Q: How does a nanobody grip a largely helical surface where charged and polar side chains lie among hydrophobic ones? Covering the greasy parts also takes water away from their neighbours, which then need new partners. The target is an archaeal ArsR family transcriptional regulator.

Its sequence is: MHALETSKLLTEEYSAKILLALMGRPKSALELSDKLDIPIAACYRKINLLESAGLICCEERKLTRAGKRVNMYKARVKSASIAMERNGIRARIEMIDGTFIDSDYCIDMDIFAES

The starting nanobody is: QWQLVESGGGLVQAGGSLRLSCTASGRTSRNYIIGWYRQTAGNEREWVAFIFSNGNIFYADSVKGRFTISRDNAKNTVYLQMNSLKPEDTAVYYCAREDMYFSFLPSYIYWGQGTPVTVSS

Structure prediction before any mutation:
């Protein structure tokens, strides 16, 4: 995922709320939807994006009272920073395992000439 | 462009079963969501289930344990197996496909024409 896409994913309202909530204890999509007041279908969309980006994982499948398995998600991110500079955007993500994801993006201004 | 054709709807007694099919034609993308929705007169469409291109599957709480979504990639077809049907499941069922692009691009949703399901008591 490019730095611009990472930055958008980290700062988009629903994705940010979900990611921050998952930095604590593991939670299901239903708990996220209920507690964050996000429609459940939107929660599943954002969970898929965050998981595909490697920022969350399904830590376990928990058995409910009804005998159904539900996925319990947890953030893999310890911290993140996004810096907007004169010639681009830098994103740095510290993972729980101590590794880092660094990315830079120079905005291609040819599309927006004089903007 | 995508064309989506639903089939398999009809009239069934409460407790019965139906299998809906959604066959897609058009360009294949690697990243997509296929969803089932349903709608009763005068109401907004209600989400029922998703299947993601990576194989992840999610259900609305009202259908968990009764409905199963699956796909046959060779036939470019997604199925919704509906068991233990209730009168409350009566609706027009729609298939929808959303191509997943990177998060800064708008996603586009293609809808089928719908297949009616009536569950009688």
């Amino acid at each position: 995922m490019h730095a611009l896409e990472t930055s958008k994913l980290l700062t988009e309202e629903y994705s940010a709320k979900i990611l921050l909530a998952l930095m604590g204890r593991p939670k299901s999509a239903l708990e996220l939807s209920d507690k964050l007041d996000i429609p459940i279908a939107a929660c599943y969309r954002k969970i898929n994006l965050l998981e595909s980006a490697g920022l969350i994982c399904c830590e376990e499948r928990k058995l409910t009272r009804a005998g159904k398995r539900v996925n319990m998600y947890k953030a893999r991110v310890k911290s993140a920073s996004i810096a907007m500079e004169r010639n681009g955007i830098r994103a740095r993500i510290e993972m729980i395992d101590g590794t880092f994801i660094d990315s830079d993006y120079c905005i291609d201004m040819d599309i927006f000439a004089e903007s | 462009q995508w064309q989506l054709v639903e089939s398999g709807g009809g009239l069934v007694q409460a407790g019965g079963s139906l299998r809906l099919s959604c066959t897609a034609s058009g360009r294949t993308s690697r990243n997509y969501i296929i969803g089932w929705y349903r709608q009763t007169a005068g109401n907004e469409r209600e989400w029922v289930a998703f299947i993601f291109s990576n194989g992840n599957i999610f259900y609305a709480d009202s259908v968990k344990g009764r409905f199963t979504i699956s796909r046959d990639n060779a036939k470019n077809t997604v199925y919704l197996q509906m068991n233990s049907l209730k009168p409350e499941d009566t609706a027009v069922y729609y298939c929808a496909r959303e191509d997943m692009y990177f998060s800064f691009l708008p996603s586009y949703i293609y809808w089928g024409q719908g297949t009616p399901v009536t569950v009688s008591s």

A: All structures here are computed, and each effect reflects a model's assessment of the interface rather than a measurement. Numbering is sequential along each chain, not by an antibody scheme.

At the start, the binder's Trp47, Phe50, Phe52 and Phe58 cover target Ile40, Ala41, Tyr44, Arg45 and Asn48. Binder Ile33, Tyr37 and Glu98 also meet Arg45, while the CDR3 loop reaches target Glu5, Lys8 and Leu49.

Q: What does the binder variant p.Phe58Asn/p.Tyr101Phe do?

A: Predicted affinity falls. Phe58, in CDR2, rests against target Tyr44, whereas Tyr101, in CDR3, has no consistent partner. The variant cannot be placed reliably on the target. Losing the aromatic contact is a plausible cause, though the mutations are not separated.

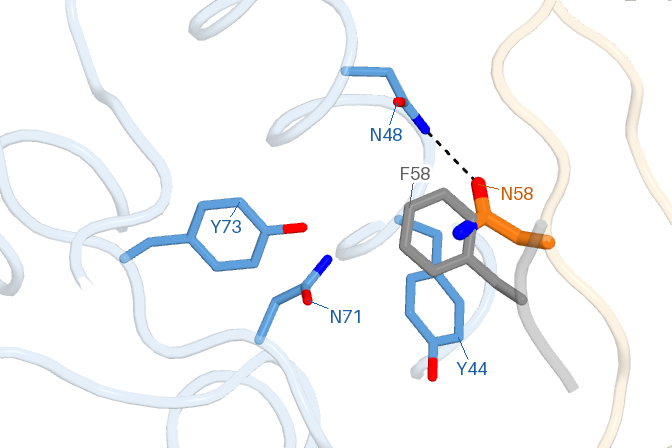
Binder p.Phe58Asn, with the old side chain gray, the new one orange, and target residues including Tyr44 and Asn48 blue. Here and below, any dashes link polar atoms that lie close in one sampled model; the text goes by what most predictions agree on, which may be fewer bonds.

Q: And p.Tyr59Pro/p.Ser103Thr?

A: It is disfavored by the calculation. Tyr59 in CDR2 only grazes target Tyr44, and Ser103 in CDR3 makes a backbone hydrogen bond to target Lys8. Proline and branched threonine both restrict the backbone and may distort these loops, but the new contacts are uncertain.

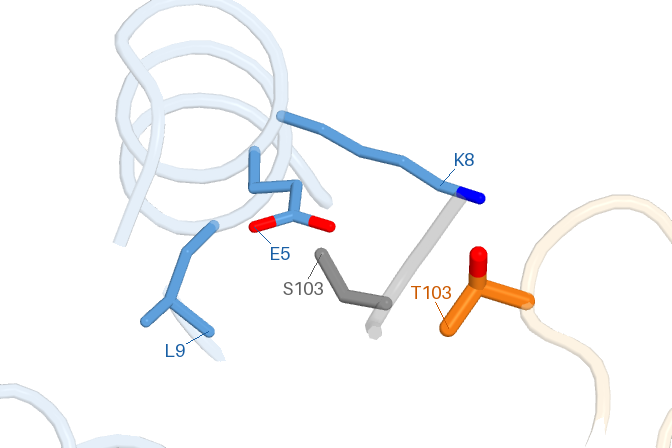
Binder p.Ser103Thr, overlaid on the earlier pose beside target Glu5, Lys8 and Leu9.

Q: What about p.Glu98Pro alone, in CDR3?

A: Predicted affinity decreases. Glu98 forms a salt bridge with target Arg45, which proline cannot make, and no dependable binding arrangement emerges. The charge probably matters, although proline could also bend the loop.

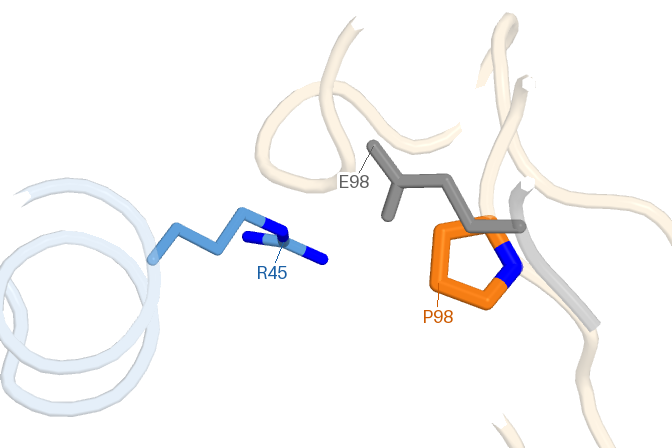
Binder p.Glu98Pro, overlaid on the earlier pose beside target Arg45.

Q: How does p.Phe52Ser/p.Tyr59Phe fare, both in CDR2?

A: The calculation disfavors it. Phe52 lies against target Arg45 and Asn48, and serine is probably too small to cover them. Tyr59 loses only its hydroxyl, seemingly the milder change, but the modelled complex is too uncertain to confirm that.

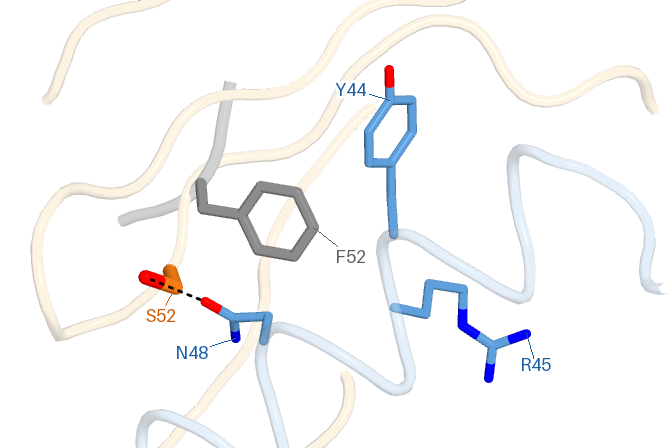
Binder p.Phe52Ser with target Tyr44, Arg45 and Asn48.

Q: What if charges come in, with p.Phe52Glu/p.Phe102Arg?

A: Predicted affinity falls. Phe52 touches target Arg45, and CDR3's Phe102 brushes target Glu5, so both new charges look complementary. Yet the binder finds no clear placement. Possibly the charges cannot pair well enough to repay losing the rings and shedding water.

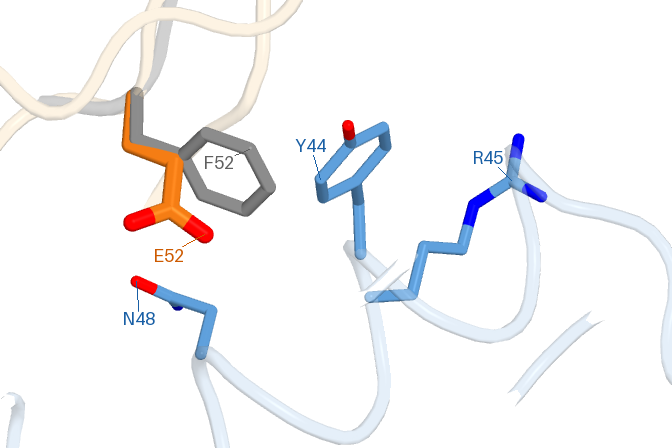
Binder p.Phe52Glu on the earlier pose, near target Tyr44, Arg45 and Asn48.

Q: And p.Phe50Gln/p.Phe104Asp?

A: This pair is disfavored by the calculation. Phe50 in CDR2 covers target Ala41 and Arg45, while Phe104 in CDR3 leans on target Glu5. The new geometry is unresolved; glutamine may give up hydrophobic contact, and aspartate may repel Glu5.

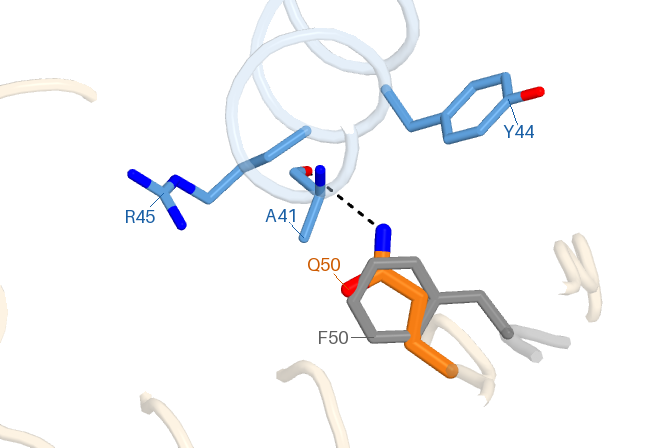
Binder p.Phe50Gln with target Ala41, Tyr44 and Arg45.

Q: What happens with p.Phe52Tyr/p.Glu98Tyr?

A: Predicted affinity decreases. Both original residues contact target Arg45, and neither tyrosine can be positioned with confidence. Losing the salt bridge would fit the result with proline at 98, though the added hydroxyl at 52 may contribute.

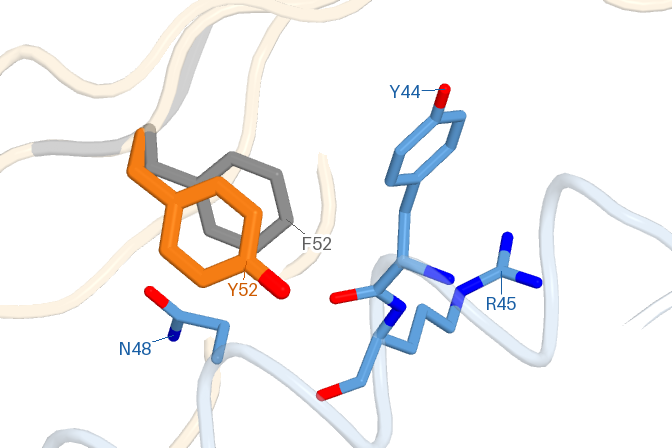
Binder p.Phe52Tyr on the earlier pose, near target Tyr44, Arg45 and Asn48.

Q: What about p.Phe52Thr/p.Phe104Asn?

A: The calculation disfavors it. Smaller polar groups replace one ring against target Arg45 and Asn48 and another against target Glu5. Without a trustworthy model of the complex, either mutation could be responsible.

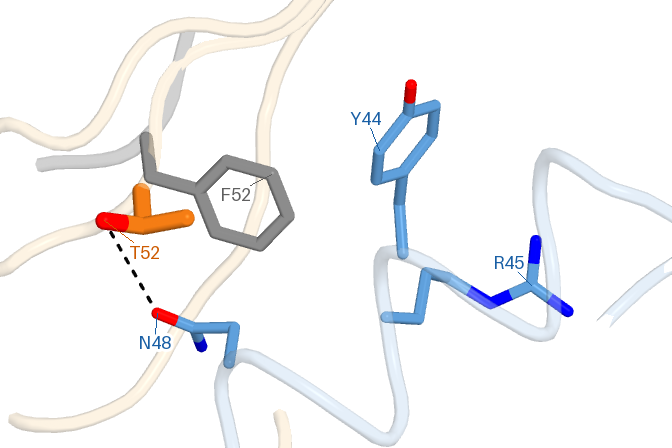
Binder p.Phe52Thr with target Tyr44, Arg45 and Asn48.

Q: And the aliphatic pair p.Phe50Leu/p.Phe52Val?

A: Predicted affinity falls relative to the start, still the best design so far. The two rings span target Ala41, Arg45 and Asn48, and without them the docking is ill defined. Hydrophobicity alone seems insufficient; size or flatness probably counts at one or both positions.

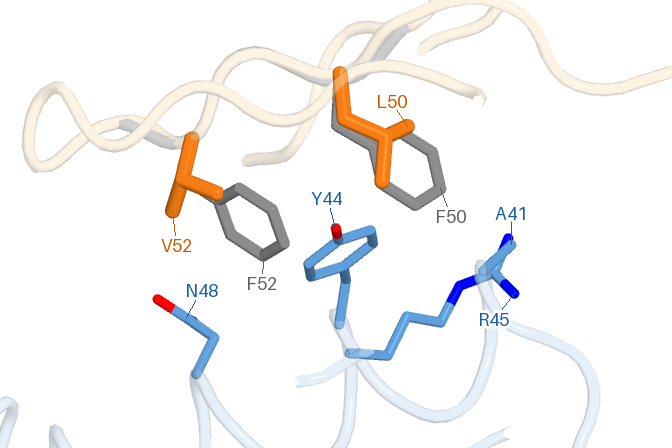
Binder p.Phe50Leu/p.Phe52Val on the earlier pose, near target Ala41, Tyr44, Arg45 and Asn48.

Q: What does p.Met100Gln do, in CDR3?

A: Predicted affinity rises, making this the best design so far. Methionine touches target Leu49. Glutamine keeps that contact and adds hydrogen bonds to target Asn48 and the backbone of Arg45, so its amide plausibly satisfies polar groups beside the hydrophobic patch. Elsewhere, binder Phe50 and Phe52 gain contact with target Tyr44, and Phe102 with target Met1.

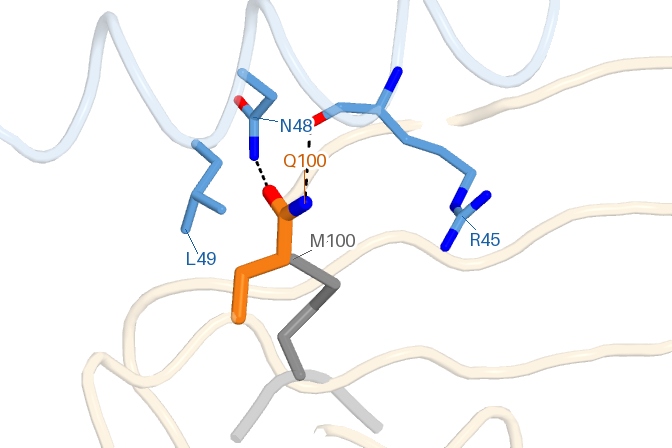
Binder p.Met100Gln with target Arg45, Asn48 and Leu49.

Q: With Gln100 carried forward, how does p.Phe52Val/p.Phe102Met fare?

A: It is strongly disfavored by the calculation. Phe52 now sits against target Tyr44 and Asn48, and Phe102 against target Met1, Glu5, Leu49 and Ala53. Short valine and flexible methionine may fill those spaces poorly, though where they would sit is unclear.

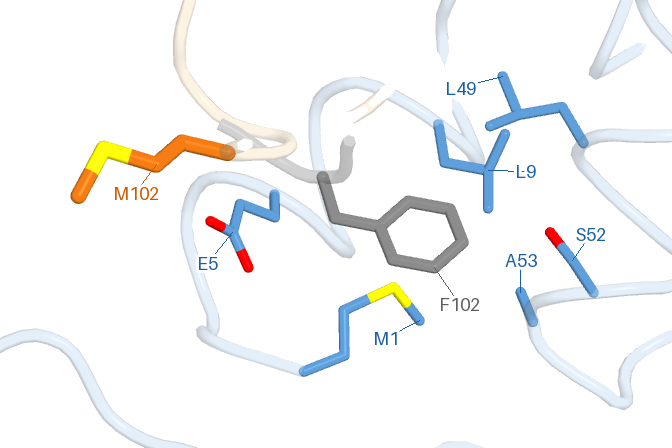
Binder p.Phe102Met on the earlier pose, near target Met1, Glu5, Leu49 and Ala53.

Q: And p.Phe52His/p.Phe104Lys?

A: Predicted affinity falls steeply. Histidine offers target Tyr44 and Asn48 a smaller, more polar ring, while lysine puts a charge where Phe104 meets the target's Leu4 and Tyr105. Either could spoil the packing, and no reliable complex is predicted.

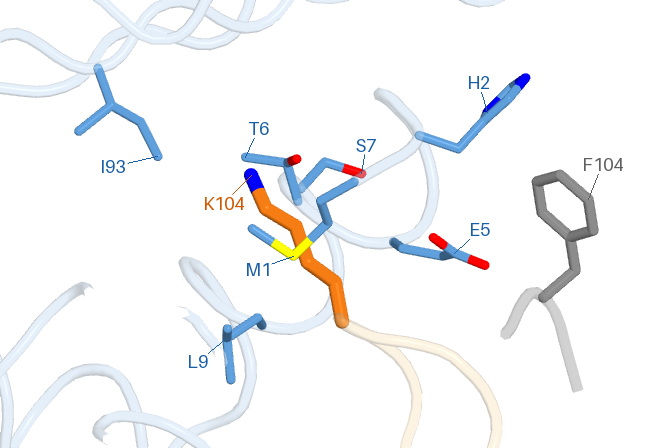
Binder p.Phe104Lys on the earlier pose, near target Met1, Glu5, Thr6 and Leu9.

Q: What about p.Leu105Glu/p.Pro106Ser, in CDR3?

A: Predicted affinity increases, and both mutations are kept. Leu105 makes a backbone hydrogen bond to target Lys8, which Pro106 just brushes; neither replacement holds a steady contact. Binder Asn56 gains a hydrogen bond to target Asn48, while Phe52 leaves target Tyr44 and Phe104 leaves target Leu4. These contacts do not clearly explain the gain.

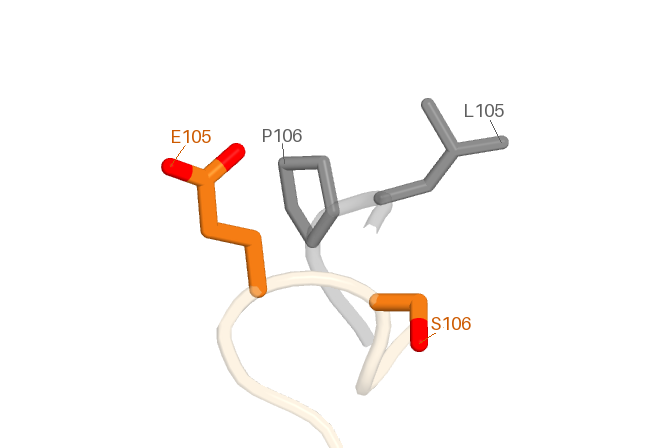
Binder p.Leu105Glu/p.Pro106Ser, with the old binder laid onto the new pose and no target residue near enough to draw.

Q: From there, what does p.Phe50Ile/p.Phe52Tyr do?

A: Predicted affinity decreases sharply. Phe50 lies across target Ala41, Tyr44 and Arg45, and Phe52 across Arg45 and Asn48. The variant's placement is doubtful. Branched isoleucine may fit worse than a flat ring, or tyrosine's hydroxyl may lack room or a partner.

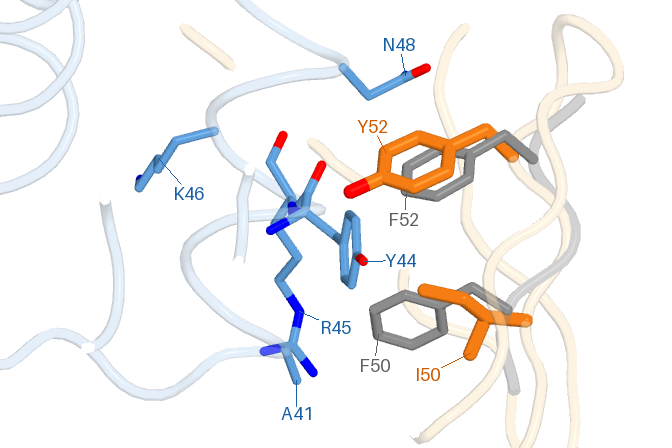
Binder p.Phe50Ile/p.Phe52Tyr on the earlier pose, near target Ala41, Tyr44, Arg45 and Asn48.

Q: And p.Phe102Pro/p.Phe104Asn?

A: It is favored by the calculation and becomes the best design so far. Phe102's broad contact shrinks to proline's light touch on target Glu5 and Leu49. Where Phe104 rests on target Lys8, Asn104 meets target Leu9, Glu12 and Leu49 and hydrogen bonds to Ser15 and Lys46. Binder Glu105 also gains a salt bridge with Lys8.

These polar links may outweigh the lost packing. Asn104 also appears in the disfavored variant with Thr52, so the accompanying residues evidently matter.

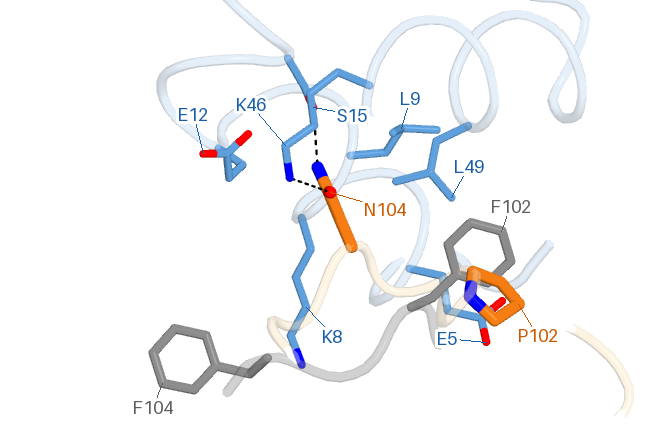
Binder p.Phe102Pro/p.Phe104Asn, overlaid in the new pose near target Glu5, Leu9, Ser15, Lys46 and Leu49.

Q: How does p.Gln100Tyr/p.Ser103Gln fare?

A: The calculation strongly disfavors it. Gln100 hydrogen bonds to target Asn48 and the Arg45 backbone, while Ser103 only skims target Glu5 and Lys8. Two larger side chains might crowd the loop, but the structure is too uncertain to blame either.

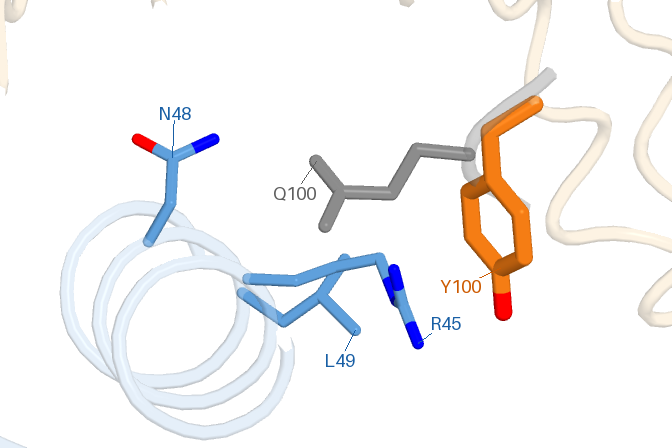
Binder p.Gln100Tyr with target Arg45, Asn48 and Leu49.

Q: And p.Gln100Tyr/p.Glu105Leu?

A: Predicted affinity rises, and both mutations are kept. Tyr100 retains the hydrogen bond to the target's Arg45 backbone and lies against Asn48 and Leu49. Position 105 trades its salt bridge with target Lys8 for leucine's packing against Thr6 and Leu9.

The binder also shifts. Its CDR1 gains hydrogen bonds from Asn31 to target Asn48 and Ser52, and contact between Ile33 and Asn48. Binder Tyr37 and Phe52 lose their links to Arg45, and Asn54 its hydrogen bond to Asn48. Tyrosine's value at 100 seems to depend on the rest of the loop, so neither mutation earns sole credit.

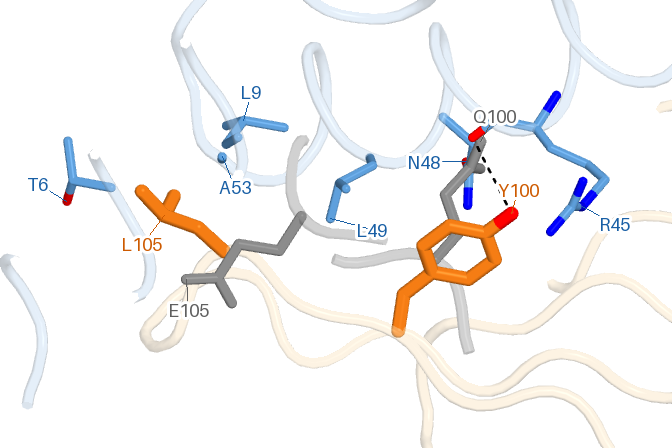
Binder p.Gln100Tyr/p.Glu105Leu, overlaid in the new pose near target Thr6, Leu9, Arg45, Asn48 and Leu49.

Q: Which design is best overall?

A: That last variant, whose predicted affinity is far above the start's. With Leu105 restored, its net change is p.Met100Tyr/p.Phe102Pro/p.Phe104Asn/p.Pro106Ser.

Its sequence is: QWQLVESGGGLVQAGGSLRLSCTASGRTSRNYIIGWYRQTAGNEREWVAFIFSNGNIFYADSVKGRFTISRDNAKNTVYLQMNSLKPEDTAVYYCAREDYYPSNLSSYIYWGQGTPVTVSS

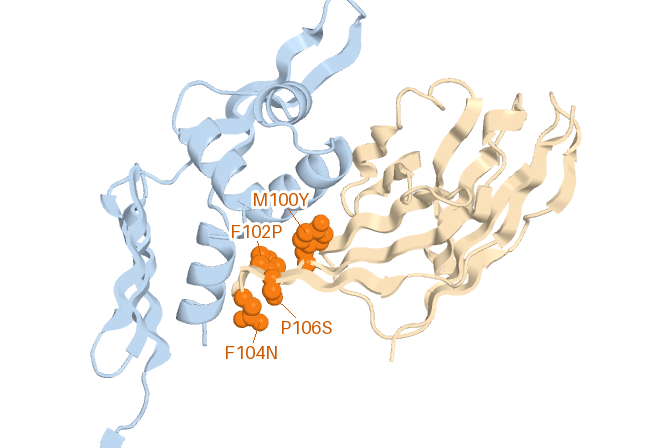
The final complex, with the target pale blue, the binder pale orange, and side chains differing from the start as orange spheres.

Q: What does this target want from a binder?

A: The predictions favor an aromatic face of framework Trp47 and CDR2's Phe50, Phe52 and Phe58 over the target helix from Ile40 to Asn48, with acidic Glu98 paired to target Arg45. At binder position 100, they favor a residue that both covers target Leu49 and hydrogen bonds to the helix: glutamine, or tyrosine in a suitable loop.

Around that core, the best model has polar Asn31 bonding to target Asn48 and Ser52, compact Pro102 against target Ser52 and Ala53, and hydrophobic Leu105 against target Thr6 and Leu9. Binder Lys64 remains near target Lys68, a possible repulsion that no variant tests.

The predictions argue against removing Glu98 or replacing the CDR2 phenylalanines. Every variant altering those rings is disfavored, although each carries a second mutation. CDR3 from position 100 onward has more room for change, provided its mutations are judged in combination.